The starting design is an antibody Fv modelled against a chemotaxis signal transduction protein from Zetaproteobacteria, possibly a single domain of it. Every structure and effect described here is a computed prediction, plausible but untested by measurement.

Target sequence: MLDMLHVVIGGEPALIRSSQIREVLRPHELTPVPMGPDHLLGLANIHGQIVCIIDAGRVTMLPSAEQPGTTHTRFLLLRDPAMHVGIQVDNVLGIRRIPEHELTGECLVQQITVDDLPVSVLDCRQLLHGEKAGLPG

Starting design: VH: QVQLVQSGAEVKKPGASVKVSCKASGYTFTSSLSHWVRQAPGQGLEWMGRIYPKYGIKKYAPRLQDRVTMTRDTSTSTVYMELSSLRSEDTAVYYCARLDYRTLESFYWGQGTTVTVSS VL: DVVMTQSPLSLPVTLGQPASISCKSSQSIDPGTLFSSLNWFQQRPGQSPRRLIYEFSKRASGVPDRFSGSGSGTDFTLKISRVEAEDVGVYYCMQTLKGLSTFGQGTRLEIK

Computed backbone of the complex, before any changes:
């Protein structure tokens, strides 16, 4: 069984391996980056570290939020030894467990079926280090 | 504001079918699970099944799976429940209910539809 | 099929006093399993039900803080810390496990 962070991205439920997330935070003020990639929401100062905050929906082809941030909006700081990146999600619903055999690919987004319902799984390692890093198309 | 509006009351004979509609407004129809629940006169609530409108994926209570069909029309934000081979014990108020899985917090009920099965 | 057994089925309570309603499930309900849950609903006379508690212990929006849910495994409890007149009605637990849901029989709360 794998521990998965149960989140909402663009109004859709999704799962992220808890081991790929360092910290779940309330939103911080973002400094825009003019001429930056479309998926880059801005830079945040988090505990004295500059962190790039990206729109998970934009890079995963999941819907982006249609509304401004809400009281449910969270930043997920990604766990990586070298990169300081976070993603913005619409909500964090909790931690769920899934069988390990449900995850069989190395895709940025894999759709699995749990109790007859489709659920997207975002692989944050692929987000940081896959061919789609920096908004591959 | 989220609103679920169900079709009107129905009177049916044993052996017939009934199809109840539930139209949603004020929320993203495809970001929810729709449940159907019935309540016979003087009795408790009985779960009948659910539908995930985005993909049309259904799960029915085992006792009813041979007689219940749930469908949806995403263009009108409407879910349907059809119950066939009606019996007098199917006389009940039929409710649709909606779970917003974006928060898990919101669970809204329709006004109910009375279905009476009598000779 | 998961069977949910509520007790008591009838609960007369004095205004301002606490009330406690129990639900027991025939199978363990794990809060960590995706799409599993335990909910509590209130149905006032002549009305559609409304949800009080979701995800075992979380209070739904607009529900007074005198309502609380607790429990794990097979044993779950809804508590009302101070019963008020508007609390009259029937209370139902509902479990979901592996995409199937089951209600308890209901507990009728009345002011004595």
């Amino acid at each position: 069984m794998l521990d998965m962070l149960h989140v909402v991205i663009g109004g859709e439920p999704a799962l992220i391996r808890s081991s790929q997330i360092r910290e779940v935070l309330r939103p911080h003020e973002l400094t825009p980056v003019p001429m930056g990639p479309d998926h880059l929401l801005g830079l945040a100062n988090i505990h004295g570290q500059i962190v790039c905050i990206i729109d998970a929906g934009r890079v995963t082809m999941l819907p982006s939020a249609e509304q401004p941030g809400t009281t449910h909006t969270r930043f997920l700081l990604l766990r990586d030894p070298a990169m300081h990146v976070g993603i913005q999600v619409d909500n964090v619903l909790g931690i769920r467990r899934i069988p390990e055999h449900e995850l069989t690919g190395e895709c940025l987004v894999q759709q699995i079926t749990v109790d007859d319902l489709p659920v997207s799984v975002l692989d944050c390692r692929q987000l940081l280090h896959g061919e789609k890093a920096g908004l591959p198309g | 504001q989220v609103q679920l509006v169900q079709s009107g009351a129905e009177v049916k004979k044993p052996g017939a079918s009934v199809k109840v509609s539930c139209k949603a407004s004020g929320y993203t129809f495809t970001s929810s699970l729709s449940h159907w629940v019935r309540q016979a006169p003087g009795q408790g609530l009985e779960w009948m099944g659910r539908i995930y409108p985005k993909y049309g994926i259904k799960k029915y209570a085992p006792r009813l799976q041979d007689r219940v069909t749930m469908t949806r029309d995403t263009s009108t934000s409407t879910v349907y429940m059809e119950l066939s081979s009606l019996r007098s014990e199917d006389t009940a108020v039929y409710y649709c209910a909606r779970l917003d899985y974006r928060t898990l917090e919101s669970f809204y009920w329709g006004q109910g539809t009375t279905v009476t099965v009598s000779s | 099929d998961v069977v949910m057994t509520q007790s008591p089925l009838s609960l007369p309570v004095t205004l301002g006093q606490p009330a406690s309603i129990s639900c027991k499930s025939s199978q363990s309900i794990d809060p960590g399993t995706l799409f599993s849950s335990l909910n509590w609903f209130q149905q006032r006379p002549g009305q559609s039900p409304r949800r009080l508690i979701y995800e075992f212990s979380k209070r739904a929006s607009g529900v007074p803080d005198r309502f609380s849910g607790s429990g794990s495994g097979t044993d779950f409890t809804l508590k009302i810390s101070r019963v008020e007149a508007e609390d009259v009605g029937v209370y139902y637990c509902m479990q979901t496990l592996k995409g199937l849901s089951t209600f308890g029989q209901g507990t009728r709360l009345e002011i004595k």

Binder residues carry H: for the heavy chain or L: for the light chain, numbered sequentially along each. Residues without a prefix belong to the target.

The binder covers a mix of nonpolar and charged surface. H:Y52, H:Y55 and H:I57 lie along the stretch from D116 to P118, flanked by salt bridges from H:K54 to E12 and from H:K59 to D116. In CDR-H3, H:Y101 meets E12 and P13, H:R102 meets V8, G11 and N91, and H:L104 rests on L93. On the light chain, L:L34 and L:F35 sit around V114, while L:D30 pairs with R97 and L:E55 with R96. This is our first working design.

What, is the predicted effect on binding of L to W at position H:33 with L to K at position L:34? Neutral. The tryptophan reaches D116 and L117, where leucine had no steady partner, and H:R50 gains salt bridges to D115 and D116. But the lysine gives up leucine's contacts with H6, R96 and V114, and its neighbours release R97 and L117. Gains on one chain may offset losses on the other. Neither replacement is kept.

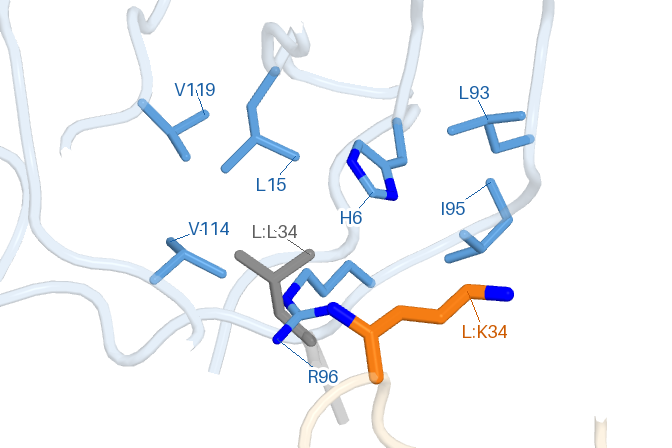
L to K at position L:34 near H6, R96 and V114, with the old side chain gray, the new one orange and target residues blue. Dashes in these pictures mark polar contacts in a single prediction; the text counts only contacts that most of the models share.

Could L to V at position L:34 with G to N at position L:99 weaken the interaction? Yes, it likely does. The complex cannot be placed reliably, so we have only the old contacts to reason from. Valine may be too short to span H6, R96 and V114, or asparagine may crowd the spot where glycine grazes D115.

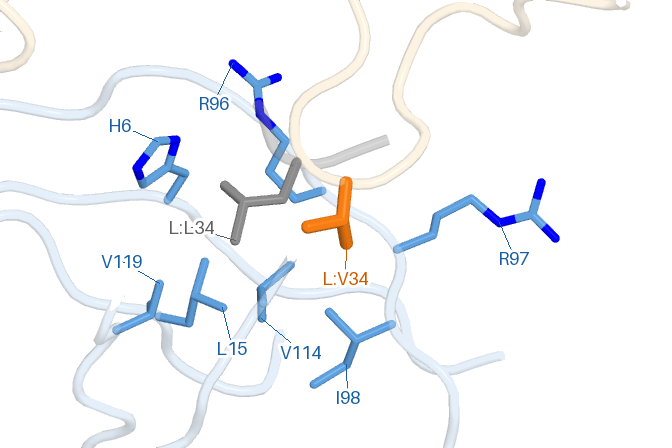
L to V at position L:34, with target residues H6, R96 and V114.

How should a design with L to Y at position L:34 and F to H at position L:35 rank against the working design? Below it in predicted binding. The original pair makes a nonpolar face, with phenylalanine against V114, L117 and V119. Where the new rings would sit is uncertain, but both add polar groups that this greasy patch probably accommodates poorly.

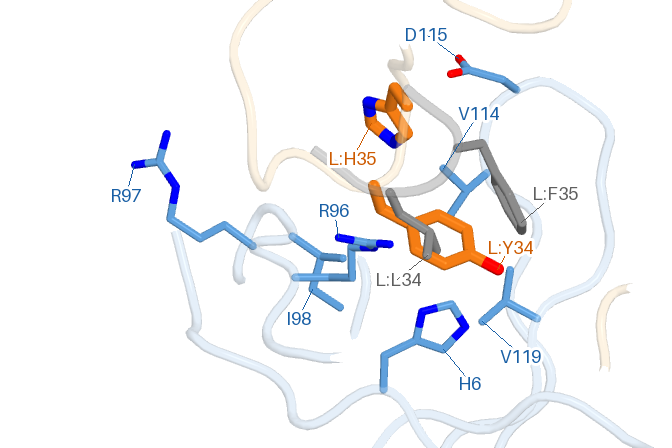
L to Y at position L:34 and F to H at position L:35, with H6, R96, V114 and V119.

If we swap in G to K at position L:32 and L to W at position L:34, does the binder hold on any differently? Yes, it is predicted to hold less well. Glycine's backbone hydrogen-bonds to the backbone of R97, close to where the leucine nestles. Larger side chains could upset that close approach, though no dependable arrangement emerges to show whether either does.

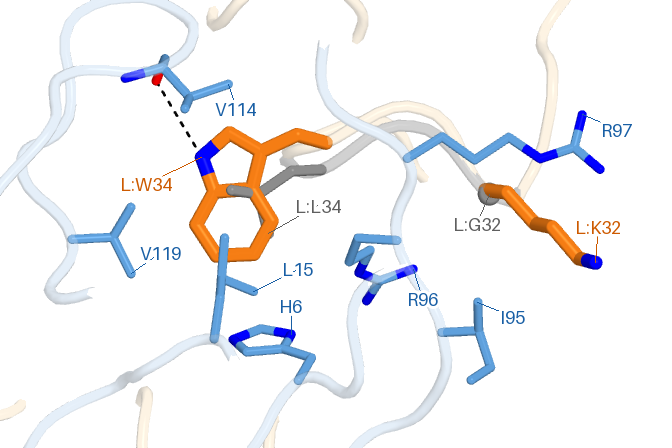
G to K at position L:32 and L to W at position L:34, with H6, R96 and R97.

What is the expected effect of G to K at position L:99 on binding? Negative, and strongly so. Glycine only brushes D115, and lysine might seem a natural partner for that acid, yet the design has no trustworthy docked position. Since asparagine here was also part of a poorer design, this turn may need glycine's small size or backbone freedom.

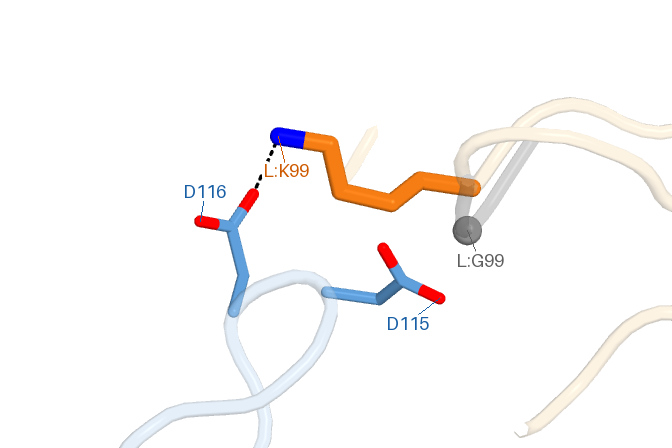
G to K at position L:99, with D115 and D116.

Could T to G at position H:28 with K to R at position H:54 weaken the interaction? Unlikely; it is predicted to strengthen it. Threonine had no lasting contact, whereas glycine makes a backbone hydrogen bond to E66, perhaps because the loop bends more freely. Arginine preserves lysine's packing and salt bridge with E12, using a broader charged group. We cannot divide the credit, and both replacements enter the working design.

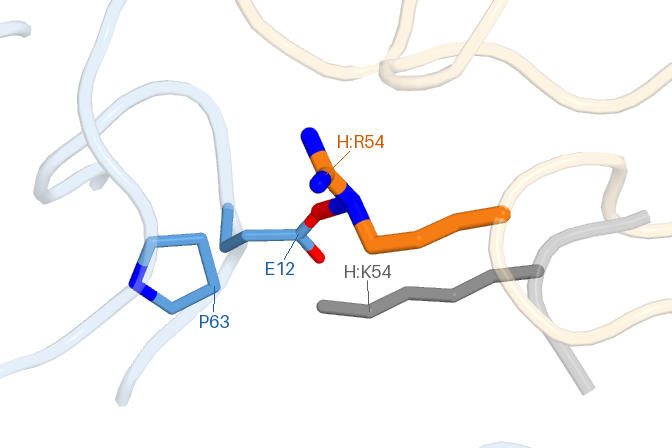
K to R at position H:54, with E12 and P63.

Where should Y to F at position H:27 with R to S at position H:50 rank in predicted binding? Level with the working design, which stays as it is. There, tyrosine leans on E66, and arginine lies against L117 while hydrogen-bonding to the D115 backbone. Phenylalanine only skims E66, serine makes no steady contact, and some packing elsewhere is lost. New contacts with D115 from H:K59 and L:K98 may compensate.

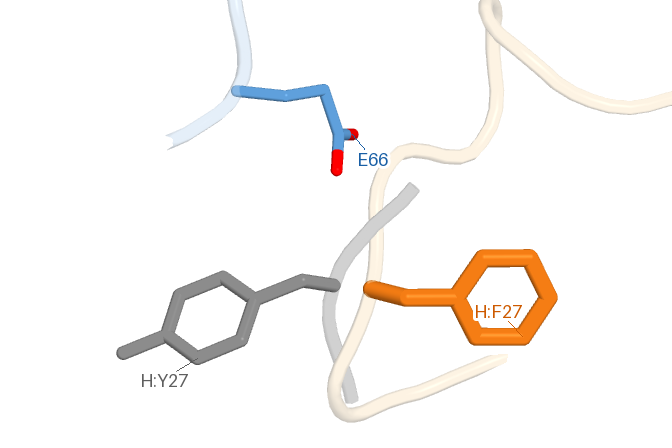
Y to F at position H:27, with E66.

If we swap in Y to H at position H:52, does the binder's grip change? Not really; it is modelled as much the same. Histidine keeps the contact with L117 but loses P118 and tyrosine's hydrogen bond to E12, which suggests that those contribute little overall. The working design retains tyrosine.

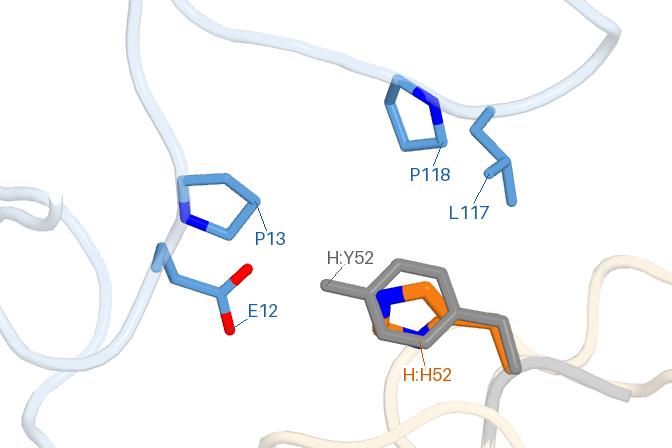
Y to H at position H:52, with E12, L117 and P118.

What is the predicted effect on binding of R to N at position H:54 with R to S at position H:102? Negative. Asparagine loses the packing and salt bridge at E12. Serine merely grazes V8, N91 and L93, where arginine lay against G11 and made a backbone hydrogen bond to N91. Both replacements remove length and positive charge, and either could account for the drop.

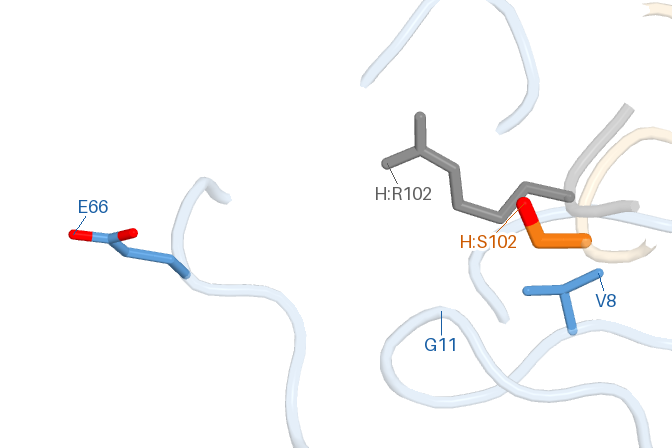
R to S at position H:102, with V8, G11 and E66.

Could T to R at position H:103 weaken the interaction? Yes, the predicted loss is large. Threonine makes only glancing contact with H72, N91 and L93, but light contact need not mean spare room. A long, charged side chain may not fit there, although without a reliable model of the complex this remains an inference.

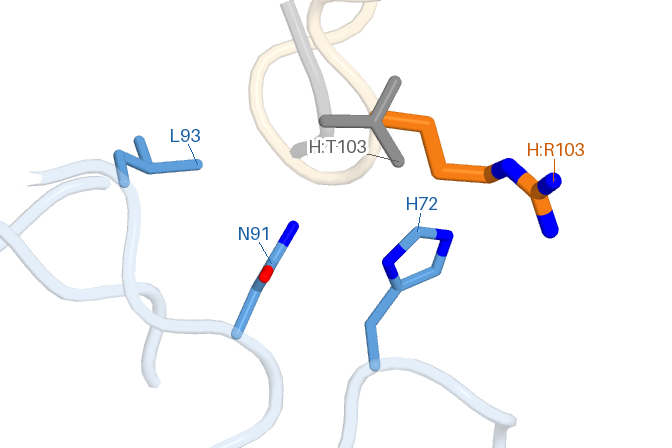
T to R at position H:103, with H72, N91 and L93.

How should Y to N at position H:27 rank against the working design? About level in computed binding. Tyrosine's contact with E66 gives way to packing and a hydrogen bond between asparagine and Q67, while H:S31 gains a hydrogen bond to the G11 backbone. It looks like an even trade, and it is not carried forward.

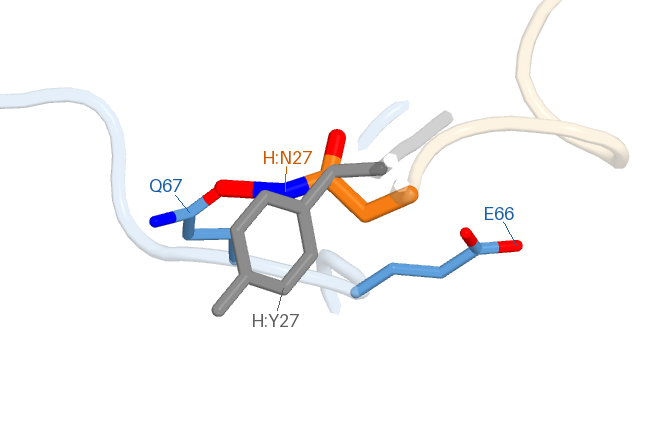
Y to N at position H:27, with E66 and Q67.

With I to N at position H:57 and D to W at position L:30, does the binder hold on differently? Yes, its predicted grip loosens. Asparagine exchanges isoleucine's packing against D116 and P118 for a hydrogen bond to the D116 backbone. Tryptophan forfeits the salt bridge to R97 and finds no steady partner. The backbone bonds from H:G28 to E66 and from L:G32 to R97 also disappear, and a new hydrogen bond from L:T33 to D115 apparently cannot make up the difference.

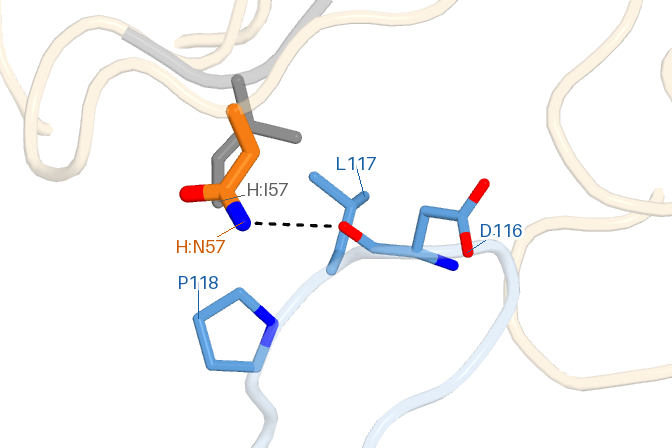
I to N at position H:57, with D116, L117 and P118.

What is the expected effect of T to H at position H:103 on binding? Sharply negative. As with arginine, the binder finds no convincing placement. Two quite different larger residues now fare badly where threonine sits beside H72, N91 and L93, suggesting a need for its compact, branched shape.

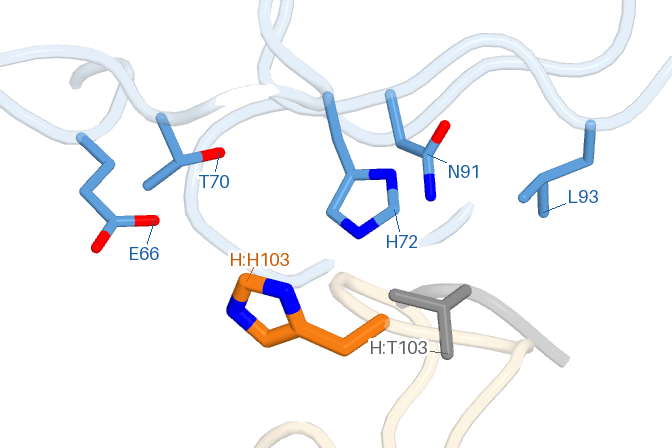
T to H at position H:103, with H72, N91 and L93.

Could T to L at position H:30 with T to I at position L:33 weaken the interaction? Unlikely; we expect it to grow stronger. Leucine skims E12, as threonine did, and now E66 too, while isoleucine keeps the same faint contact with R96. Both add nonpolar surface at the rim, but these contacts do not explain the gain. Both replacements join the working design.

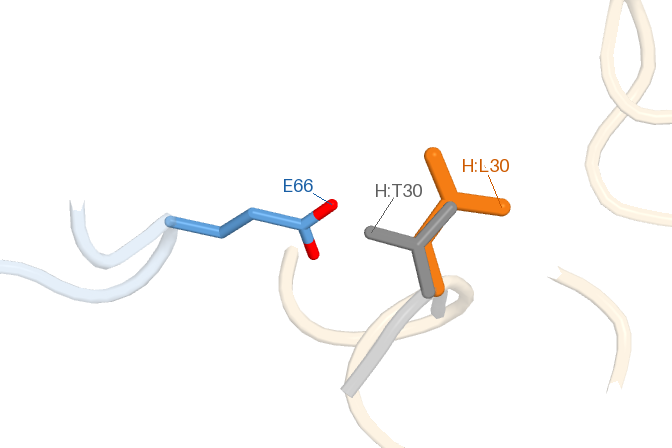
T to L at position H:30, with E66.

Where should R to H at position H:54 with R to Q at position H:102 rank? Far below the working design in predicted binding. The arginines supply the salt bridge to E12 and contacts with V8, G11 and N91, and their successors cannot be located with confidence. Again, losing reach and positive charge against an acidic target is a plausible cause, and again the two positions change together.

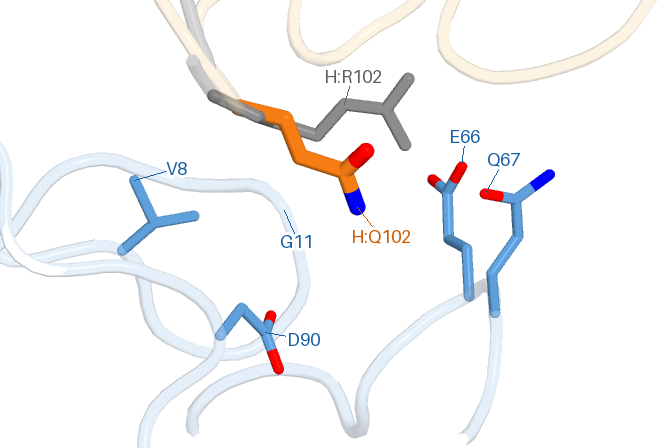
R to Q at position H:102, with V8, G11, E66 and D90.

If we swap in Y to L at position H:101, does the binder hold on any differently? Yes, it is predicted to hold on better. Tyrosine lay against E12 and P13 and hydrogen-bonded to E12, whereas leucine just brushes V8 and L93. H:Y52 also loses its bond to E12, but H:Y55 now packs and hydrogen-bonds there. The smaller residue may let its neighbours settle more favorably around that glutamate. The replacement is kept.

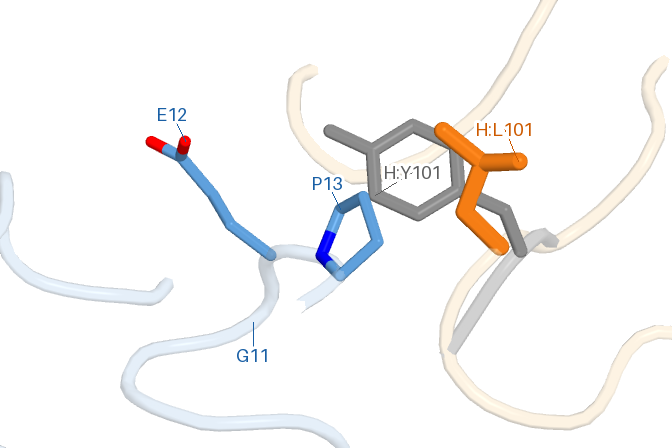
Y to L at position H:101, with G11, E12 and P13.

This makes the best design of the series, far above the start in predicted binding and with a confidently modelled interface. It carries T to G at position H:28, T to L at position H:30, K to R at position H:54, Y to L at position H:101 and T to I at position L:33.

Final design: VH: QVQLVQSGAEVKKPGASVKVSCKASGYGFLSSLSHWVRQAPGQGLEWMGRIYPRYGIKKYAPRLQDRVTMTRDTSTSTVYMELSSLRSEDTAVYYCARLDLRTLESFYWGQGTTVTVSS VL: DVVMTQSPLSLPVTLGQPASISCKSSQSIDPGILFSSLNWFQQRPGQSPRRLIYEFSKRASGVPDRFSGSGSGTDFTLKISRVEAEDVGVYYCMQTLKGLSTFGQGTRLEIK

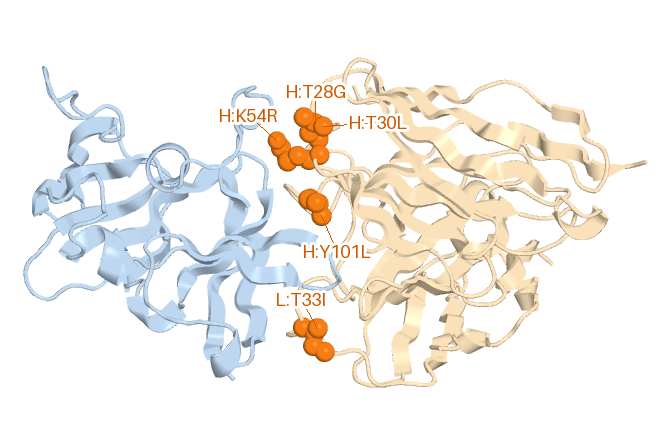
The whole final complex, with the target pale blue, the binder pale orange and side chains that differ from the start as orange spheres.

So what does this target want from a binder? The predictions favor nonpolar cover for its nonpolar patches: L:L34 and L:F35 over V114 and V119, H:Y52, H:Y55 and H:I57 around L117 and P118, and H:L104 on L93. Around these they favor complementary charges, with H:R54 at E12, H:K59 at D116, L:D30 at R97 and L:E55 at R96, plus the long H:R102 across V8 and G11.

They also favor close backbone approaches, with glycines at H:28, L:32 and L:99 bonding to E66, R97 and D115 respectively. In the final model, the backbones of H:F29 and H:L30 hold E66 as well. Leucine is preferred to tyrosine at H:101, and the nonpolar pair at H:30 and L:33 to threonines, while H:27 and H:52 tolerate the alternatives tried.

What the predictions most clearly disfavor is a large side chain at H:103, lysine at L:99, and removing the arginines at H:54 and H:102 together. Paired replacements also caution against disturbing L:L34 and its neighbours, or giving up H:I57 along with L:D30.